# Nanobody Design Against a Bacterial GrdX Family Protein

Target, a GrdX family protein: MERVIITNNPRVLSQYEKVIYIDSDMRDVLVKTRSLIHSGSRLVTYPLGASLRVLFSPYRSIVVDVGDGDMDLEHVEIIETSIVKYDQHMNTRNVDVKNASDYAFIDLELLKSALVESGQAVG

Starting nanobody, numbered sequentially along the chain: EVKLVESGGGLVQPGGSLRLSCAASGSTSDIYITGWYRQTPGKQRDLVADISRRGLTNYGDSVKGRFTISRDNTKNTVYLQMNSLKPEDTAVYYCYGTAGYGLKYWGQGTQVTVSS

Folding the sequences together gives this model.
């Protein structure tokens, strides 16, 4: 499998080569990830971090191992639940565009940490 | 195909200013980041600044506060305003653009020389 970053964060696109870039909102990052998982890819990182309080960020980066094997039903449940949770929380909230630069930096730093924890750099 | 054409380099005294331009043509709808790297002989290219199609900017630490990147979406052109130039800014400046997943485009480079 090839390890790839799915992101809408321009700072991630600037620093990594194996990036599927989504020039759209965070929800479209989740939707692209869902498509990959349904086609046999596997999640390396959780689509929504440990806390839903950071859903005001306009940016999200998700690491997947791209493949075409059998669908991993546990990972399907994770991504589907993530989209439901995202929609539920953002129904009454707005993305914080004022602090977009700070959120882009935070997303990049969280991504770097996740890549170190997984033991591979995405190229 | 995508073509990047840069201009504006030259010789300038310390403390002076230059403005670089990078005009993109061709299939530019897939270029999400446009920016500038610079290179001195024997070293790797270092990020100077870049800007996303939606206007998010990023700067290298050595140029923050002195350089400003901007874009004109109607002309498909990105500008780098370089103020308070120092001799250590002497380098070849390359425009680059990226569509992601290894697709990068580079200009031919323009020499900037800061010397008295």
């Amino acid at each position: 499998m090839e390890r790839v970053i799915i992101t809408n964060n321009p700072r991630v696109l600037s620093q990594y080569e194996k990036v599927i870039y989504i020039d759209s909102d965070m929800r479209d990052v989740l939707v692209k990830t869902r498509s990959l998982i349904h086609s046999g890819s596997r999640l390396v990182t959780y689509p929504l971090g440990a806390s839903l309080r950071v859903l005001f960020s306009p940016y999200r980066s998700i690491v997947v191992d791209v493949g075409d094997g059998d669908m991993d039903l546990e990972h399907v449940e994770i991504i589907e639940t993530s989209i439901v949770k995202y929609d539920q929380h953002m129904n009454t909230r707005n993305v914080d565009v004022k602090n977009a630069s700070d959120y882009a930096f935070i997303d990049l730093e969280l991504l770097k940490s996740a890549l170190v924890e997984s033991g591979q750099a995405v190229g | 195909e995508v073509k990047l054409v840069e201009s504006g380099g030259g010789l300038v005294q310390p403390g002076g200013s230059l403005r670089l331009s990078c005009a993109a043509s061709g299939s530019t709808s897939d270029i999400y980041i446009t920016g500038w790297y610079r290179q001195t002989p024997g070293k790797q290219r270092d990020l100077v600044a870049d800007i996303s199609r939606r206007g998010l900017t990023n700067y290298g630490d050595s140029v923050k506060g002195r350089f400003t990147i901007s874009r004109d979406n109607t002309k498909n052109t990105v500008y780098l305003q370089m103020n308070s130039l120092k001799p250590e800014d002497t380098a070849v400046y390359y425009c680059y653009g990226t569509a992601g997943y290894g697709l990068k485009y580079w200009g031919q480079g323009t020499q900037v020389t800061v010397s008295s």

All structures and binding outcomes here come from computational prediction rather than measurement.

## 1. Variant I33->V/T98->A

The nanobody's I33, in CDR1, rests against target P10 and L13, while T98, in CDR3, also meets L13. With both shortened, the variant ranks higher and becomes the reference.

V33 keeps only P10, and A98 still touches L13. Nanobody K104 now contacts target S14 and hydrogen-bonds to the backbone of L13 and Y16, while nanobody Y101 loses its contacts with target E2, V4 and E17. Less bulk around L13 may let the binder settle differently, though this comparison cannot separate the edits.

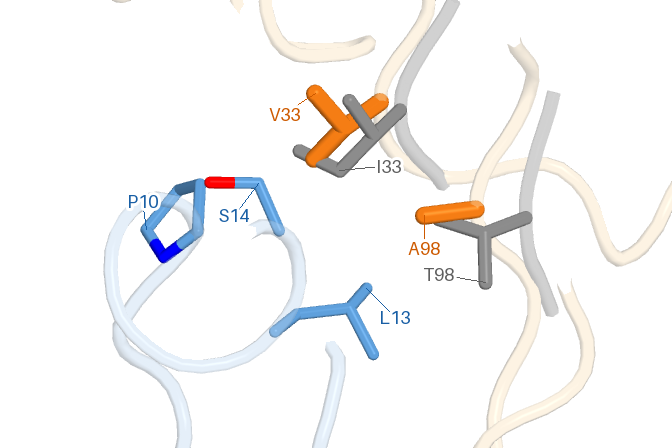
I33->V/T98->A beside target P10, L13 and S14, with old side chains in gray, new ones in orange and target residues in blue. Each close-up shows one of several predicted models, with close polar atoms joined by dashes; the text follows the consensus of the predictions, so the two can differ.

## 2. Variant K104->L

K104 in CDR3 lies against target S14 and bonds to the backbone of L13 and Y16. Predicted binding is much weaker with leucine, which holds no lasting contact with the target. Lysine's amino group can donate hydrogen bonds to backbone carbonyls, a role that a hydrocarbon cannot fill.

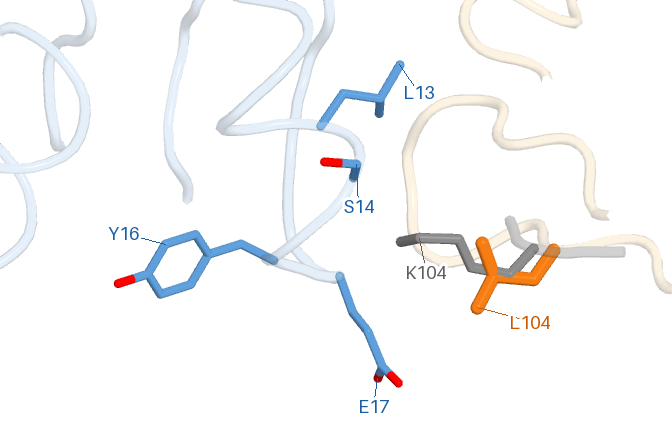
K104->L with target L13, S14, Y16 and E17.

## 3. Variant N58->E

In CDR2, N58 leans on target R11. Glutamate here is expected to reduce affinity, so asparagine stays. E58 keeps the contact and adds a salt bridge to R11, but nanobody Y101 loses touch with target I20. The charge pair may not repay the cost of shedding water or shifting the binder.

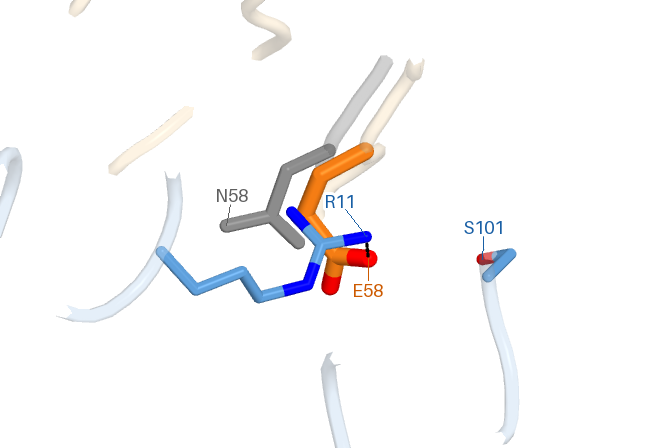
N58->E with target R11 and S101.

## 4. Variant Y32->L/T57->L

Y32 in CDR1 sits against target L13, Y21 and D23, whereas T57 in CDR2 only grazes target R11 and S101. The modelled interface deteriorates sharply. Both leucines have the same neighbours as their predecessors, so the contacts do not explain the loss, and either edit could be responsible.

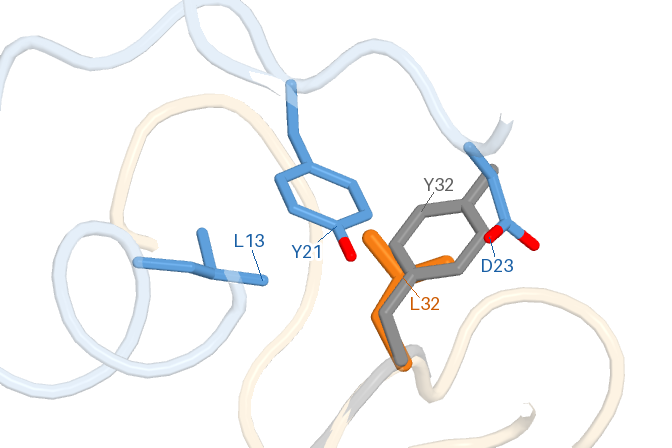
Y32->L with target L13, Y21 and D23.

## 5. Variant Y32->I

This edit alters only Y32, the ring touching target L13, Y21 and D23. The variant ranks lower than the reference. I32 retains L13 and Y21 but no longer reaches D23, suggesting that a short, branched side chain covers this partly polar patch less well than tyrosine.

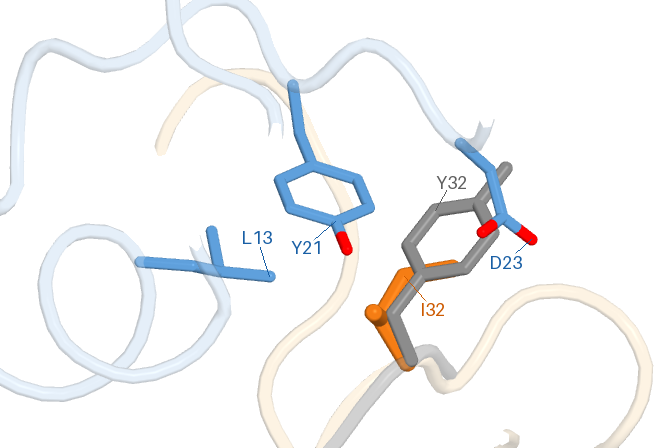
Y32->I with target L13, Y21 and D23.

## 6. Variant Y101->F

Y101 in CDR3 rests on target I20 and forms a backbone hydrogen bond with V19, both in a strand. Predicted binding is essentially unchanged, and the reference stands. F101 preserves both interactions, so the hydroxyl appears dispensable.

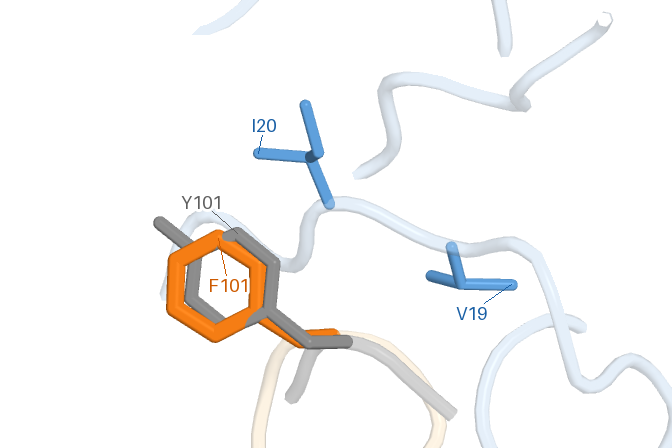
Y101->F with target V19 and I20.

## 7. Variant A98->M/A99->K

In CDR3, A98 contacts target L13, which A99 merely brushes. The pair ranks level with the reference and is not adopted.

M98 reaches target L13 and S14, while K99 only skims Y21. Nanobody Y101 recovers its contacts with target E2, V4 and E17, but K104 loses those with L13, S14 and Y16. The loop seems to trade one set of interactions for another of similar value.

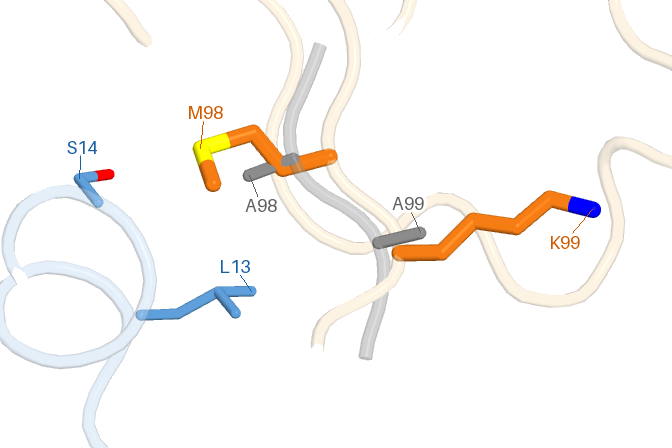
A98->M/A99->K with target L13 and S14.

## 8. Variant G100->T

G100 in CDR3 makes only glancing contact with target V19 and Y21. The modelled interface is of much the same quality with threonine, and glycine is retained. T100 hydrogen-bonds to the backbone of both residues, but these bonds may simply replace ones to water.

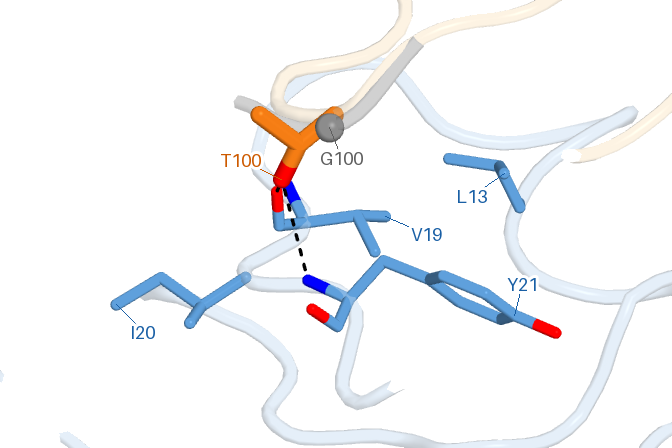
G100->T with target L13, V19, I20 and Y21.

## 9. Variant S52->N

S52 in CDR2 sits against P10, in a target helix. With asparagine the variant ranks far lower, and no reliable bound arrangement emerges. There are thus no new contacts to interpret, although the space beside the proline may be too tight for a larger side chain.

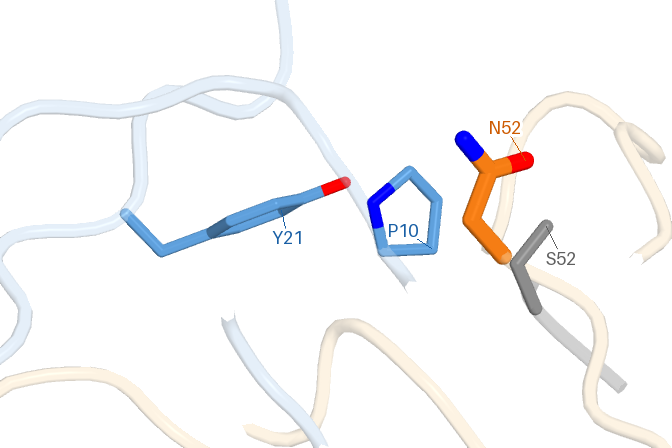
S52->N with target P10 and Y21.

## 10. Variant L56->F

L56 in CDR2 nestles among target P10, Y59, A100 and S101. Phenylalanine is expected to reduce affinity greatly. The ring keeps P10 and S101 but exchanges Y59 and A100 for R11 and A104, and nanobody K104 loses contact with target S14. Since both side chains are hydrophobic, shape is the likely difficulty.

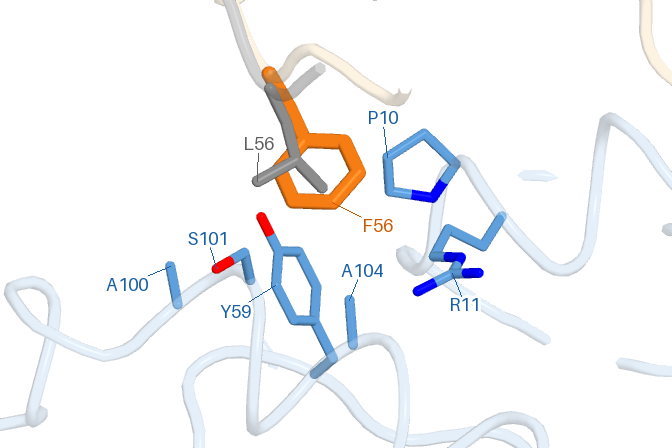
L56->F with target P10, R11, Y59, A100, S101 and A104.

## 11. Variant Y32->K/L56->V

These edits replace Y32, which touches target L13, Y21 and D23, and L56, which touches target P10, Y59, A100 and S101. Predicted binding is far weaker, and the nanobody cannot be placed with confidence. Losing the ring and shortening the leucine could each disturb packing, but their effects cannot be separated.

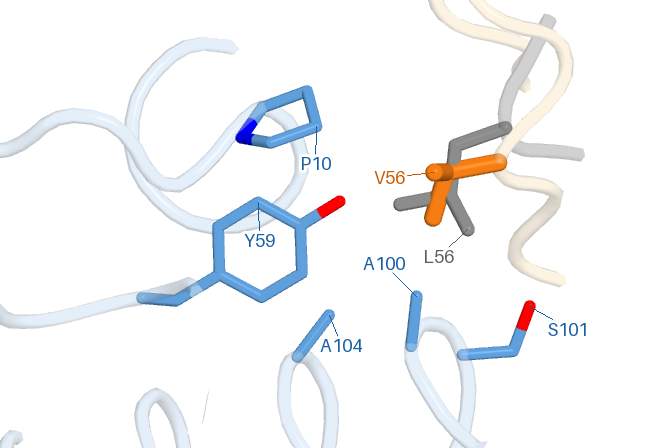
L56->V with target P10, Y59, A100, S101 and A104.

## 12. Variant Y101->L

Leucine replaces the CDR3 tyrosine that lies on target I20 and bonds through its backbone to V19. The modelled interface improves, and this variant becomes the reference.

L101 still touches I20. The backbone bonds from nanobody positions 101 and 102 to target V19 and E17 disappear, and one forms between nanobody G100 and target Y21. Nanobody Y32 also leaves target L13. Because phenylalanine made little difference, the benefit may come from a smaller, non-aromatic side chain letting the loop shift along the strand.

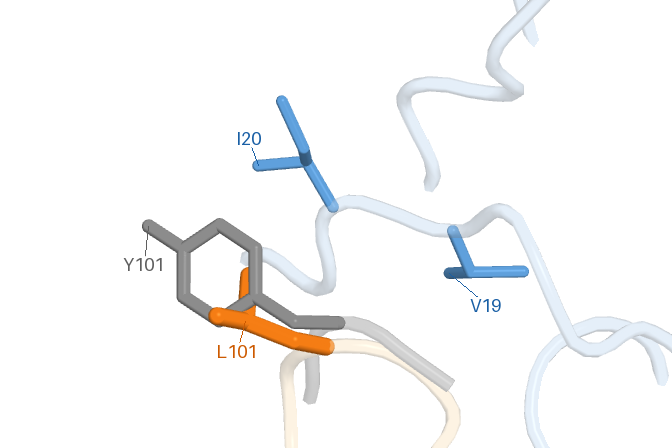
Y101->L with target V19 and I20.

## 13. Variant L56->R

In the new reference, L56 still contacts target P10, Y59, A100 and S101. Arginine ranks much lower and yields no dependable model of the complex. A long, charged side chain probably suits this largely nonpolar site poorly, especially with target R11 nearby.

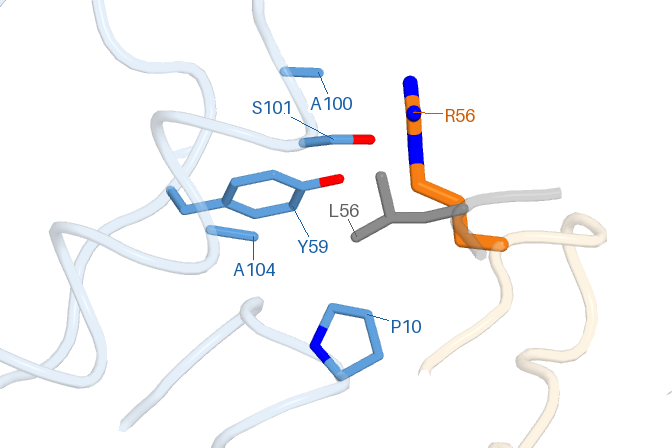
L56->R with target P10, Y59, A100, S101 and A104.

## 14. Variant Y32->S/A99->S

Nanobody Y32 now rests on target Y21 and D23, while A99 lies at the fringe of L13. Together, the serines are expected to reduce affinity substantially. S32 keeps only Y21, and S99 remains marginal. The missing ring is a plausible cause, though a contribution from position 99 cannot be excluded.

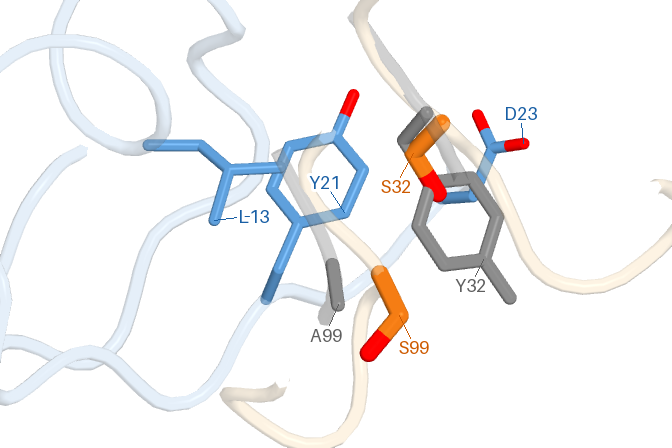
Y32->S/A99->S with target L13, Y21 and D23.

## 15. Variant Y32->F/A98->G

The nanobody's Y32 contacts target Y21 and D23, and its A98 contacts L13. Predicted binding is weaker after this double edit.

F32 keeps both partners, but G98 hardly reaches L13. New hydrogen bonds from nanobody Y37 and Y96 to target S14 evidently do not compensate. The cost could lie in the lost hydroxyl, the lost methyl group or glycine's flexibility.

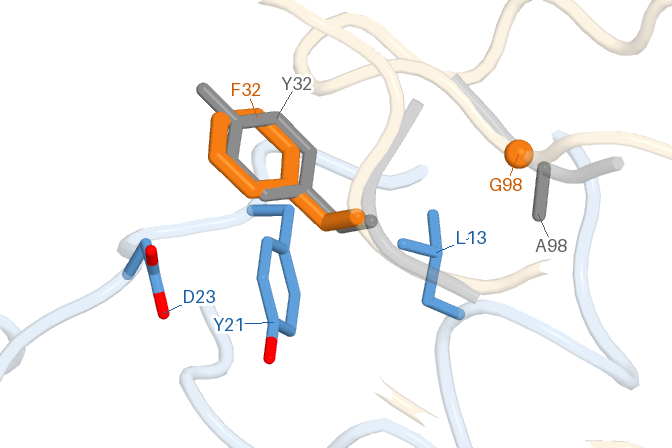
Y32->F/A98->G with target L13, Y21 and D23.

## 16. Variant R54->V

R54 in CDR2 lies against target D23, forming a salt bridge with it and a hydrogen bond to its backbone. The modelled interface deteriorates markedly. V54 has no persistent partner, and nanobody Y96 loses a contact with target S14. Valine lacks both the reach and the charge that this acidic loop residue appears to call for.

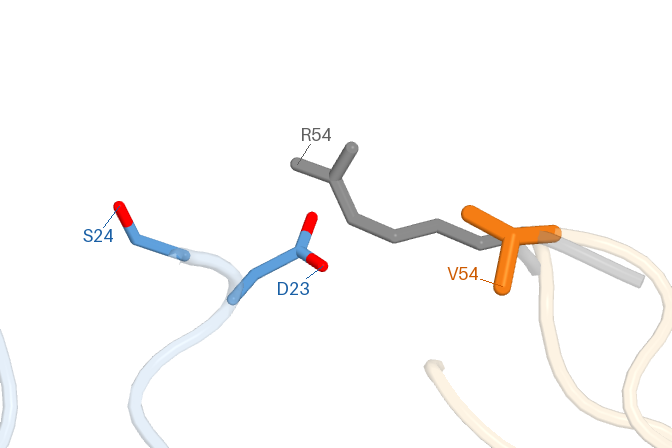
R54->V with target D23 and S24.

## 17. Variant V33->I

This edit restores the starting residue in CDR1, where V33 touches only target P10. The variant ranks lower, so valine stays. I33 regains target L13, while nanobody Y96 loses target S14. The extra carbon may hold the binder slightly off the helix, and the isolated comparison supports valine in this background.

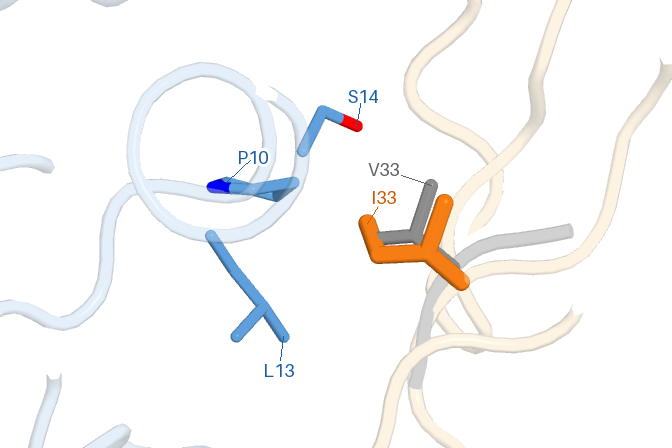
V33->I with target P10, L13 and S14.

## 18. Variant G100->L

Nanobody G100 shares a backbone hydrogen bond with target Y21. With leucine, predicted binding is considerably weaker. L100 keeps the bond and adds side-chain contact with Y21, so the contacts offer no explanation. Its bulk might strain the loop, although threonine was tolerated in the earlier reference.

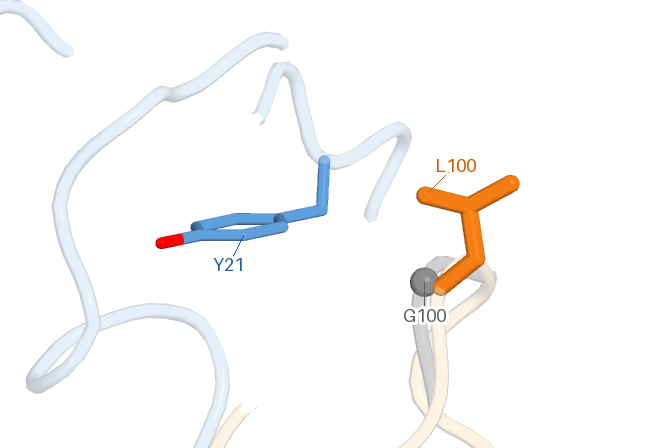
G100->L with target Y21.

## 19. Variant A98->R/G102->K

In CDR3, A98 touches target L13, and G102 passes lightly over L13, Y16, E17 and V19. The variant ranks far below the reference.

R98 lies against target L13 and E17 and bonds to the backbone of L13, Y16 and E17, while K102 only grazes E17. Nanobody K104 gains a salt bridge to E17 but loses its bond to L13. The loop's backbone bond moves from target Y21 to V19, and nanobody Y96 leaves target S14. Crowded positive charges may rearrange CDR3 unfavorably, though neither edit can be singled out.

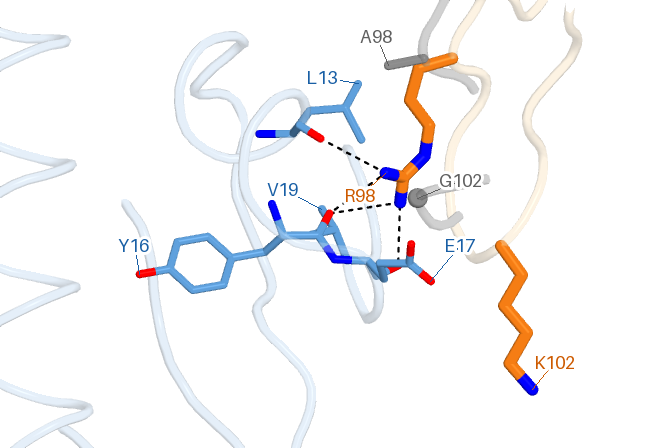
A98->R/G102->K with target L13, Y16, E17 and V19.

## What the predictions favor

The best design is variant 12, carrying I33->V/T98->A/Y101->L. It ranks far higher than the starting nanobody, and its interface is predicted with confidence.

Final sequence: EVKLVESGGGLVQPGGSLRLSCAASGSTSDIYVTGWYRQTPGKQRDLVADISRRGLTNYGDSVKGRFTISRDNTKNTVYLQMNSLKPEDTAVYYCYGAAGLGLKYWGQGTQVTVSS

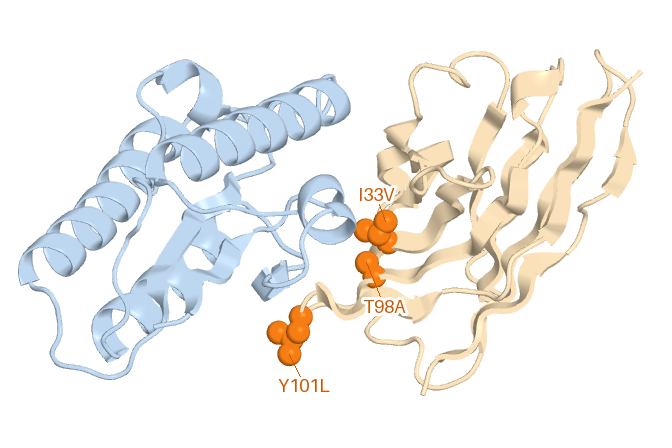
The final complex, with the target in pale blue, the nanobody in pale orange and side chains that differ from the start as orange spheres.

Against the target helix bearing P10 and L13, the predictions favor compact nanobody residues: V33, S52 and, less certainly, A98. L56 suits the site formed by target P10, Y59, A100 and S101, while neutral N58 is preferred to glutamate beside target R11.

Along the target strand, the favored residues are Y32 against target Y21 and D23, G100 with its backbone bond to Y21, and aliphatic L101 on I20. Two basic nanobody residues supply polar anchors: R54 for target D23, and K104 for the backbone of target L13 and Y16.

The modelled results argue against making those anchors hydrophobic, replacing Y32, enlarging S52, placing a ring or a positive charge at position 56, or putting leucine at 100. Added salt bridges and hydrogen bonds do not by themselves strengthen predicted binding, and this target appears to reward close fit above extra contacts.